# Design review of a helical minibinder against a DUF4145 protein

The target was a DUF4145 domain-containing protein from Pseudomonadota, possibly a single domain of the full protein. All structures and binding effects described here were predicted by computation, with nothing measured in the laboratory.

Target sequence: MWSLKRISDHHGNVDFNVSGEAPLAEWNLLPRGTAKPFPEYIPQALRADYEEACLIANLSPKASATLCRRCLQGMIRDFWKTNTKSNRLWDEIKAIKDRLDEDTWRAIVAVKDLGNIGAHMEGDVNVIVDVEPDEARLLIGLIESLFDDWYIQREQRRKRNADLIAAAEAKRTSEPAAKSSTGEGSQQ

Starting binder sequence: GDDEDLEDLLLRLIDEGRPFRRRHSAEEARMALYVFAYAVNLSDRDEARAIVRGFLRFLRRLARRR

Predicted complex (target, then binder):
């Protein structure tokens, strides 16, 4: 159990895990949300944002959505190697529109148009926008889908092709290049 | 300074909290995340900034012990 306490004085100081007075907040640090495990070839910063968004989605949907927004922005920049100058997520999504299949684009637009999620993608970051738990979970689901469709699918293709190359090389090594001899034709 | 955007402070809080994963349990490293969740839900934005700044000072004290 971790707790946040204000040390009660006119200085307004904040401290943690101090026994005594009633805390401002308490947390059970045991896992509260469920995050899917994702492989290490997905950048650690992206996985960290995703995992933490899952963890607090019920506790604070707007904090979860903020982490999801940053995670998705990082995914776009990392996977598609974009050089967009805008720091608005929607601008970055539009910049890769022509590189997305139709189903992925439609899913992103559907999520953007739902409730207050659009405000997180387009809006001024100085205004904290409320997000419902279901909306935060939709953002999480979108990120999970894109981890699968972008990173995991790319790595599976790479591994499949590497396995084919290794199998071909192993066969070439076990069959020395002495095939210039004739077949002669006996017949039958 | 004192008028720093709360969202920027909140994201800095998350980033400064993560280096402790190697020294602490995963749960202890999540403390910044819970302060983030608490502060973002406060209606008093000046109080939210004060709490986030207080925790950032706490993290910087811990980092100086490296």
């Amino acid at each position: 159990m971790w707790s946040l306490k204000r040390i009660s004085d006119h200085h307004g100081n904040v401290d943690f895990n101090v026994s005594g007075e009633a805390p401002l907040a308490e947390w059970n640090l045991l896992p509260r949300g469920t995050a899917k495990p994702f492989p290490e070839y997905i950048p650690q910063a992206l996985r960290a944002d995703y995992e933490e968004a899952c963890l607090i989605a019920n506790l604070s949907p707007k904090a979860s959505a903020t982490l999801c927004r940053r995670c998705l922005q990082g995914m776009i920049r990392d996977f598609w190697k974009t050089n967009t100058k805008s720091n608005r997520l929607w601008d970055e999504i539009k910049a890769i529109k022509d590189r997305l299949d139709e189903d992925t684009w439609r899913a992103i637009v559907a999520v953007k148009d739902l409730g207050n999620i659009g405000a997180h993608m387009e809006g001024d970051v100085n205004v904290i926008v409320d997000v419902e738990p279901d909306e935060a979970r939709l953002l999480i689901g979108l990120i999970e889908s894109l981890f699968d469709d972008w990173y995991i699918q790319r790595e599976q293709r790479r591994k499949r092709n590497a396995d084919l190359i290794a199998a071909a090389e192993a066969k070439r090594t076990s069959e020395p290049a002495a095939k210039s001899s004739t077949g002669e034709g006996s017949q039958q | 300074g004192d008028d720093e955007d709360l969202e920027d402070l909140l994201l800095r809080l998350i980033d400064e909290g993560r280096p402790f994963r190697r020294r602490h349990s995963a749960e202890e490293a999540r403390m910044a995340l819970y302060v983030f969740a608490y502060a973002v839900n406060l209606s008093d934005r000046d109080e939210a900034r004060a709490i986030v700044r207080g925790f950032l000072r706490f993290l910087r004290r811990l980092a100086r012990r490296r």

The 66-residue binder had three helices. On helix 1, L11 and I14 rested against target R70 and L67, while D15 paired with target R70 and R18 with target D49 and E52. Helix 2 ran through the middle of the site. Its L33, F36 and V40 lay along the target's helical surface, and M31, Y34 and Y38 reached a patch around target W2 and W27. Helix 3 faced the target's strands, where E47 formed a salt bridge with target R6 and F55 met target F16.

Each candidate was made from, and compared with, the parent sequence, meaning the best design at that point.

## The flanking helices and the central face

The first candidate carried F55N, replacing the helix 3 ring that lay against target F16. It came out far behind in the prediction and could not be placed on the target with confidence. A small, polar asparagine probably could not replace the aromatic packing, and may also have supported the binder's fold less well.

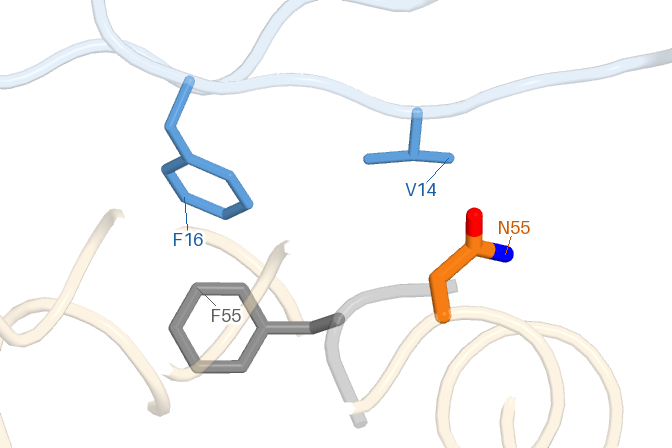
F55N laid onto the earlier design's pose near target V14 and F16, with the old side chain gray, the new one orange and target residues blue. Throughout, dashed lines are the polar contacts of just the one model drawn; the text goes by what most predictions agree on, which may be fewer bonds.

On helix 1, L6F enlarged a leucine that only grazed target I128. Predicted affinity was higher, and F6 entered the parent sequence. The phenylalanine also made only glancing contact with target I128, so the contacts did not explain the gain.

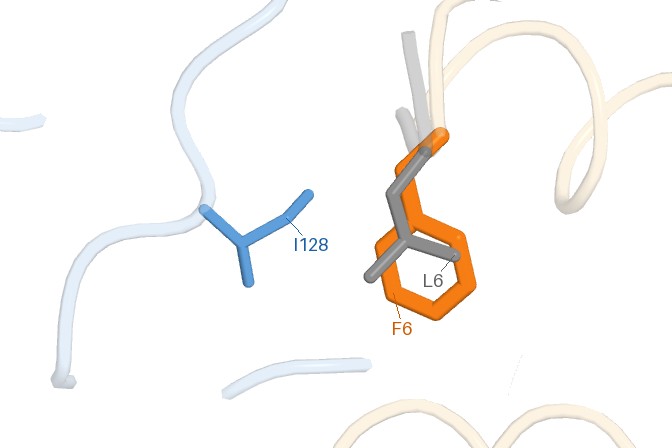
L6F beside target I128.

L33Q, Y34W and F58W were tried together. L33 had sat against target E52, L55 and I56, and F58 against target F16. Y34 had nestled among target W27, L29, I56 and L59, with a hydrogen bond to the backbone of target L30. The predicted loss was large, leaving no reliable pose, and the set was dropped. A polar glutamine on a largely hydrophobic surface or an oversized tryptophan could have been responsible, but none of the substitutions was tested alone.

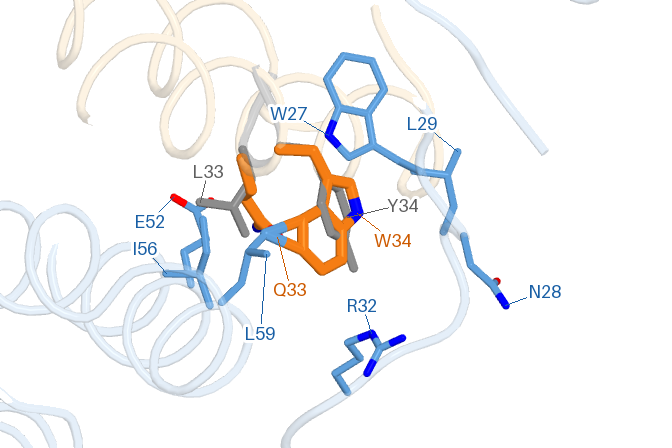
Y34W and L33Q with target W27, N28, L29, R32, E52, I56 and L59.

Another candidate paired L11F with R30L. L11 had touched target T66 and R70, while R30 had leaned on target P31 and hydrogen-bonded to the backbone of target L29. The modelled interaction was about as strong as before, and the parent sequence stood. F11 added target L67, which binder I14 ceased to touch, and the new leucine met target L29 without the hydrogen bond. Broader packing at one position may have offset the lost bond at the other.

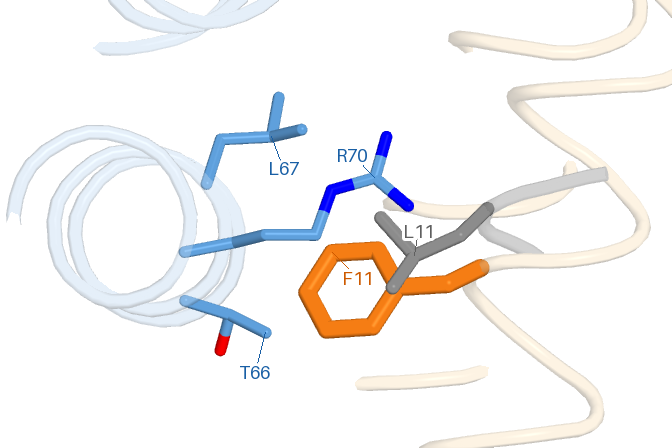
L11F against target T66, L67 and R70.

## The target's arginine-bearing helix and its strands

E7D shortened a glutamate that had formed a salt bridge with target R69 and lain along target T66, V125 and I128. Predicted affinity was much lower, so E7 stayed. Of those partners, aspartate kept only I128, and binder L11 and I14 also lost their contacts with target R70 and L67. Since the charge was unchanged, the likely problem was reach: one methylene less appeared to leave the acid short of target R69.

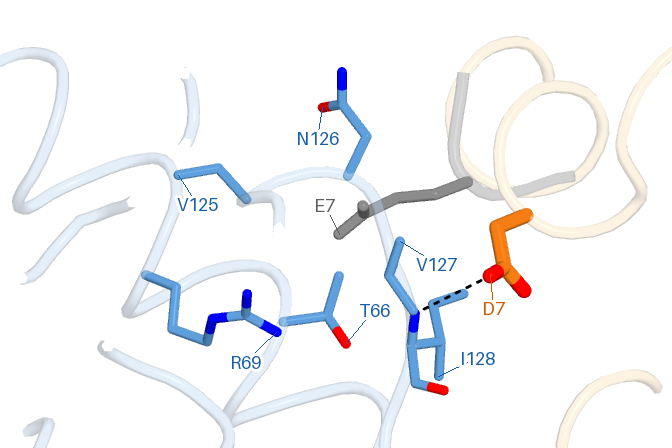
E7D with target T66, R69, V125, N126, V127 and I128.

Next came I14R and R57Y, at residues that had packed against target L67 and hydrogen-bonded to target N13, respectively. This candidate fell far behind in the prediction, with no dependable binding arrangement, and was set aside. An arginine near target L67 and R70 may have brought positive charge into an unsuitable spot, although the change at binder position 57 could also have contributed.

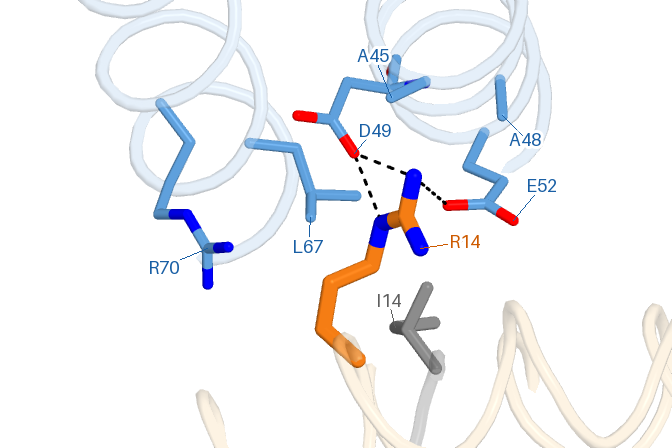
I14R among target A45, A48, D49, E52, L67 and R70.

I51V trimmed a helix 3 side chain that had rested on target L4. The modelled interaction got weaker, and the parent sequence was unchanged. Valine touched target V14 instead, and binder Y38 exchanged its packing on target L4 for a hydrogen bond to target R6. In this background, the smaller residue may have disturbed the fit against the strands.

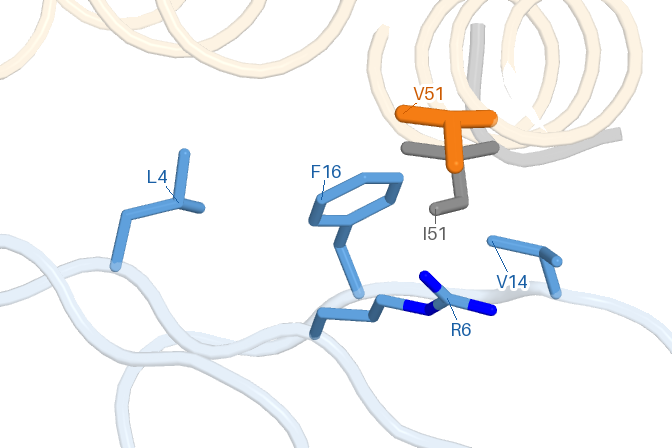
I51V facing target L4, R6, V14 and F16.

L11F was then combined with E28I. L11 had contacted target T66 and R70, and E28 had lain against target W2. The result was a predicted gain, and both substitutions were carried forward. F11 kept the leucine's partners, while I28 had no lasting target contact. Elsewhere, binder F36 reached target I56 and N41 bonded to target S60, though other contacts were lost, including the bond from Y34 to the target backbone. Both additions had also appeared with L11F and R30L, so they were not a sufficient explanation. A broader ring or removal of the glutamate may have helped, but the effects were not separated.

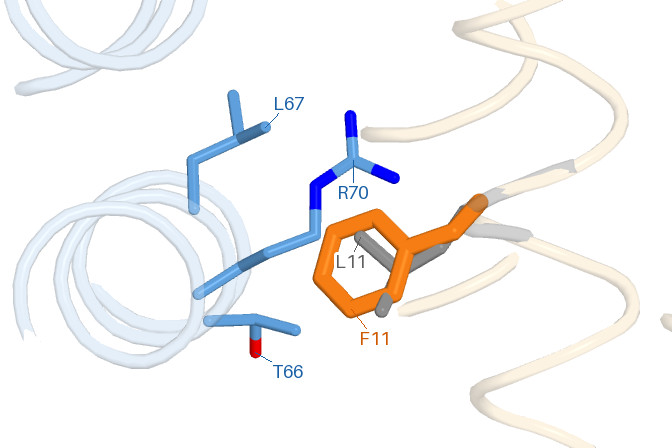
L11F with target T66, L67 and R70 around it.

The following candidate brought together D5A, N41D and I51V. D5 had barely reached target N126, N41 had hydrogen-bonded to target S60, and I51 by now only brushed target V14 and F16. It came out ahead in the prediction, and all three joined the parent sequence. A5 remained marginal, D41 kept the bond to target S60, and V51 settled against target V14. On helix 2, E27 gained target W2, and M31 and V35 gained target W27. Because I51V alone had been a predicted loss, either its effect depended on the surrounding sequence or its companions outweighed it.

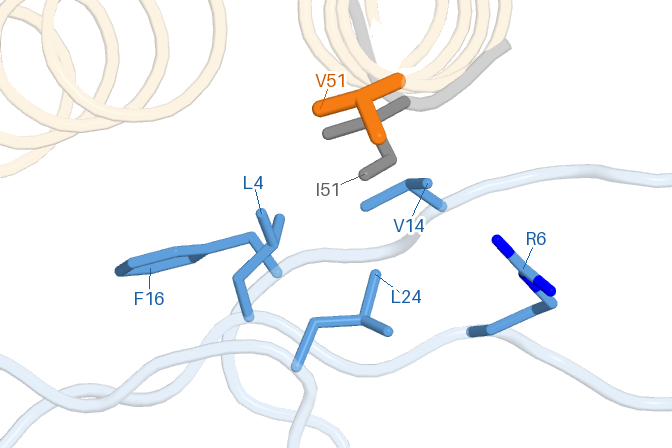
I51V with target L4, R6, V14, F16 and L24.

## The rim of the interface and the binder's loops

R30Q and F58H changed separate edges of the site. R30 had touched target L29 and L55 and bonded to the backbone of L29, while F58 had packed against target F16. Predicted affinity hardly moved, and neither was kept. Q30 preserved the packing and bonded to the backbone of target L30 instead, while H58 moved to target D15 and formed a hydrogen bond. Each may have traded one interaction for another of similar value.

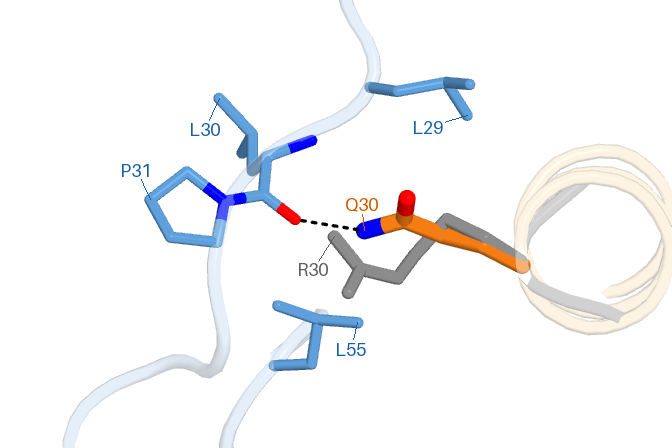
R30Q beside target L29, L30, P31 and L55.

H24Y altered a binder loop residue with no persistent target contact. A large predicted loss followed, so histidine was retained. Tyrosine found no steady partner either, leaving the result unexplained by contacts. An effect on the turn between helices 1 and 2 was one possibility.

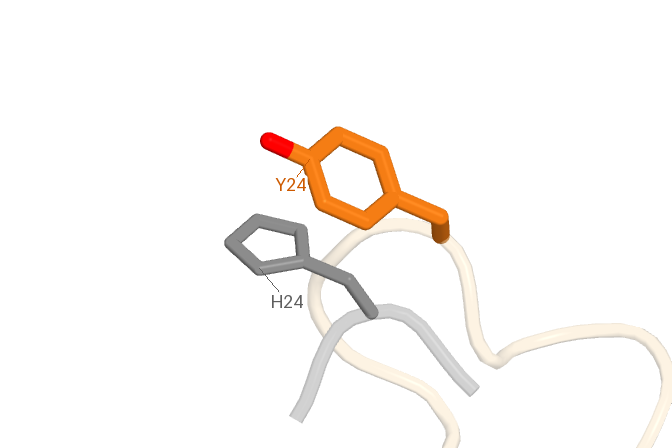
H24Y, with no target residue close enough to be drawn.

G1D and R66Q changed the binder's two ends, neither of which had consistently touched the target. The pair came out behind in the prediction and was not adopted. Both ends stayed free. Helix 3 gained contacts with target V14 and F16, but on helix 2, R30 lost its backbone bond, M31 lost target F16 and Y34 lost target I56. The more negative overall charge may have acted indirectly.

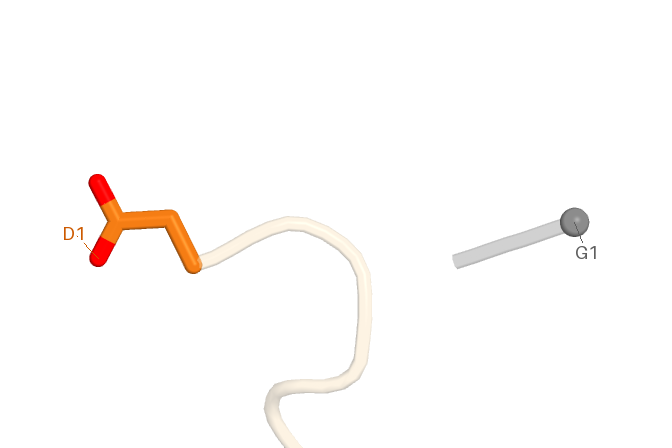
G1D, with the old binder laid onto the new pose and no target residue near enough to show.

A29G, R30L and D41N formed the next candidate. A29 had no regular target partner, R30 had held target L29 and L55, and D41 had bonded to target S60. The modelled interaction weakened, and the parent sequence remained. G29 made no steady contact, the leucine kept only packing against target L29, and N41 preserved the bond to target S60. Binder R21 lost its salt bridge to target E51, and R57 its packing on target N13. Added flexibility or the loss of the R30 backbone bond could have contributed.

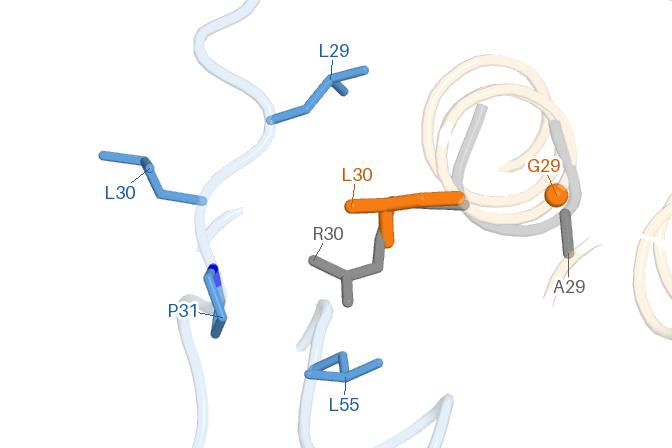
R30L and A29G with target L29, L30, P31 and L55.

F58H was also tried alone, again replacing the ring that lay on target F16. The prediction was essentially level with the parent sequence, which kept F58. Histidine once more touched and hydrogen-bonded to target D15. Binder V35 picked up target F16, while it and M31 lost target W27. The polar contact seemed a roughly even exchange for aromatic packing.

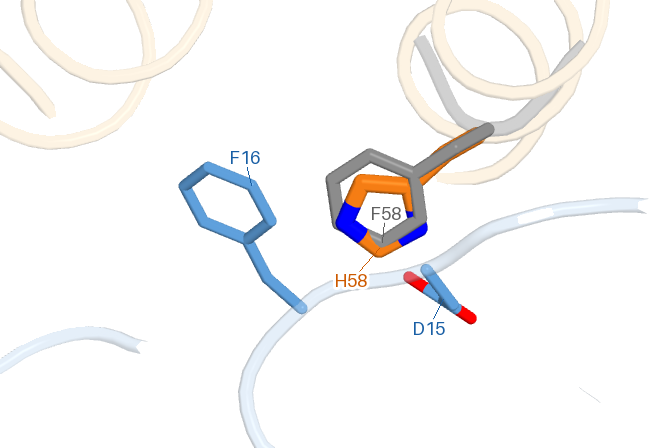
F58H next to target D15 and F16.

On its own, A29G removed a helix 2 methyl group that had no stable contact with the target. Predicted affinity was lower, and alanine stayed. Glycine had no steady partner either, yet binder R21 again lost its bridge to target E51 and R57 its packing on target N13. Glycine tends to destabilize helices, so a looser helix 2 was a plausible cause. This substitution may also have been enough to explain the predicted loss when it accompanied R30L and D41N.

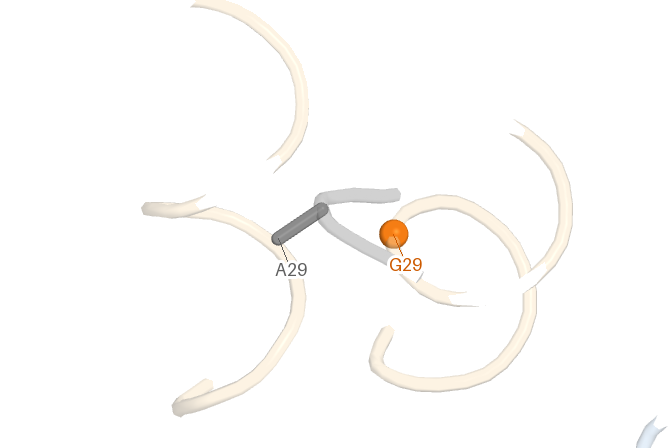
A29G, with no target residue within drawing range.

## The whole interface

The best design carried D5A, L6F, L11F, E28I, N41D and I51V. It came out far ahead of the starting design in the prediction, with a confidently modelled interface.

Final binder sequence: GDDEAFEDLLFRLIDEGRPFRRRHSAEIARMALYVFAYAVDLSDRDEARAVVRGFLRFLRRLARRR

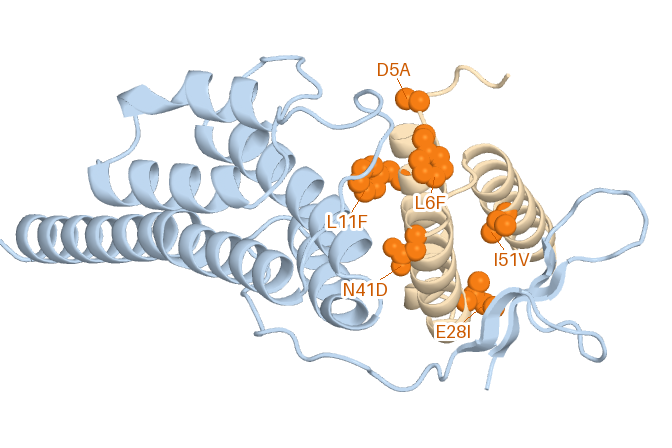
The final complex, with the target pale blue, the binder pale orange and side chains that differ from the start as orange spheres.

The predictions favored a binder with a hydrophobic central helix. M31, Y34, V35 and Y38 gathered around target W27, and L33, F36 and V40 covered the target's helical surface, although most of these positions were never varied. At binder position 41, either aspartate or asparagine supplied a hydrogen bond to target S60.

On helix 1, the favored pattern was phenylalanine at position 6, a glutamate at 7 long enough to reach target R69, and a large hydrophobic residue at 11. D15, R18 and R21 complemented the nearby target charges. On helix 3, F55 provided an aromatic partner for target F16, with E47 and R61 pairing with target R6 and D15. The rim was more tolerant, accepting histidine at binder position 58, alone or with glutamine at 30.

The predictions argued against shortening E7, placing a small polar residue at 55, or putting glycine at 29. They also disfavored L33Q with Y34W and F58W, and I14R with R57Y. Positions without target contacts needed care too, since both H24Y and the paired changes at the binder's ends lowered predicted affinity.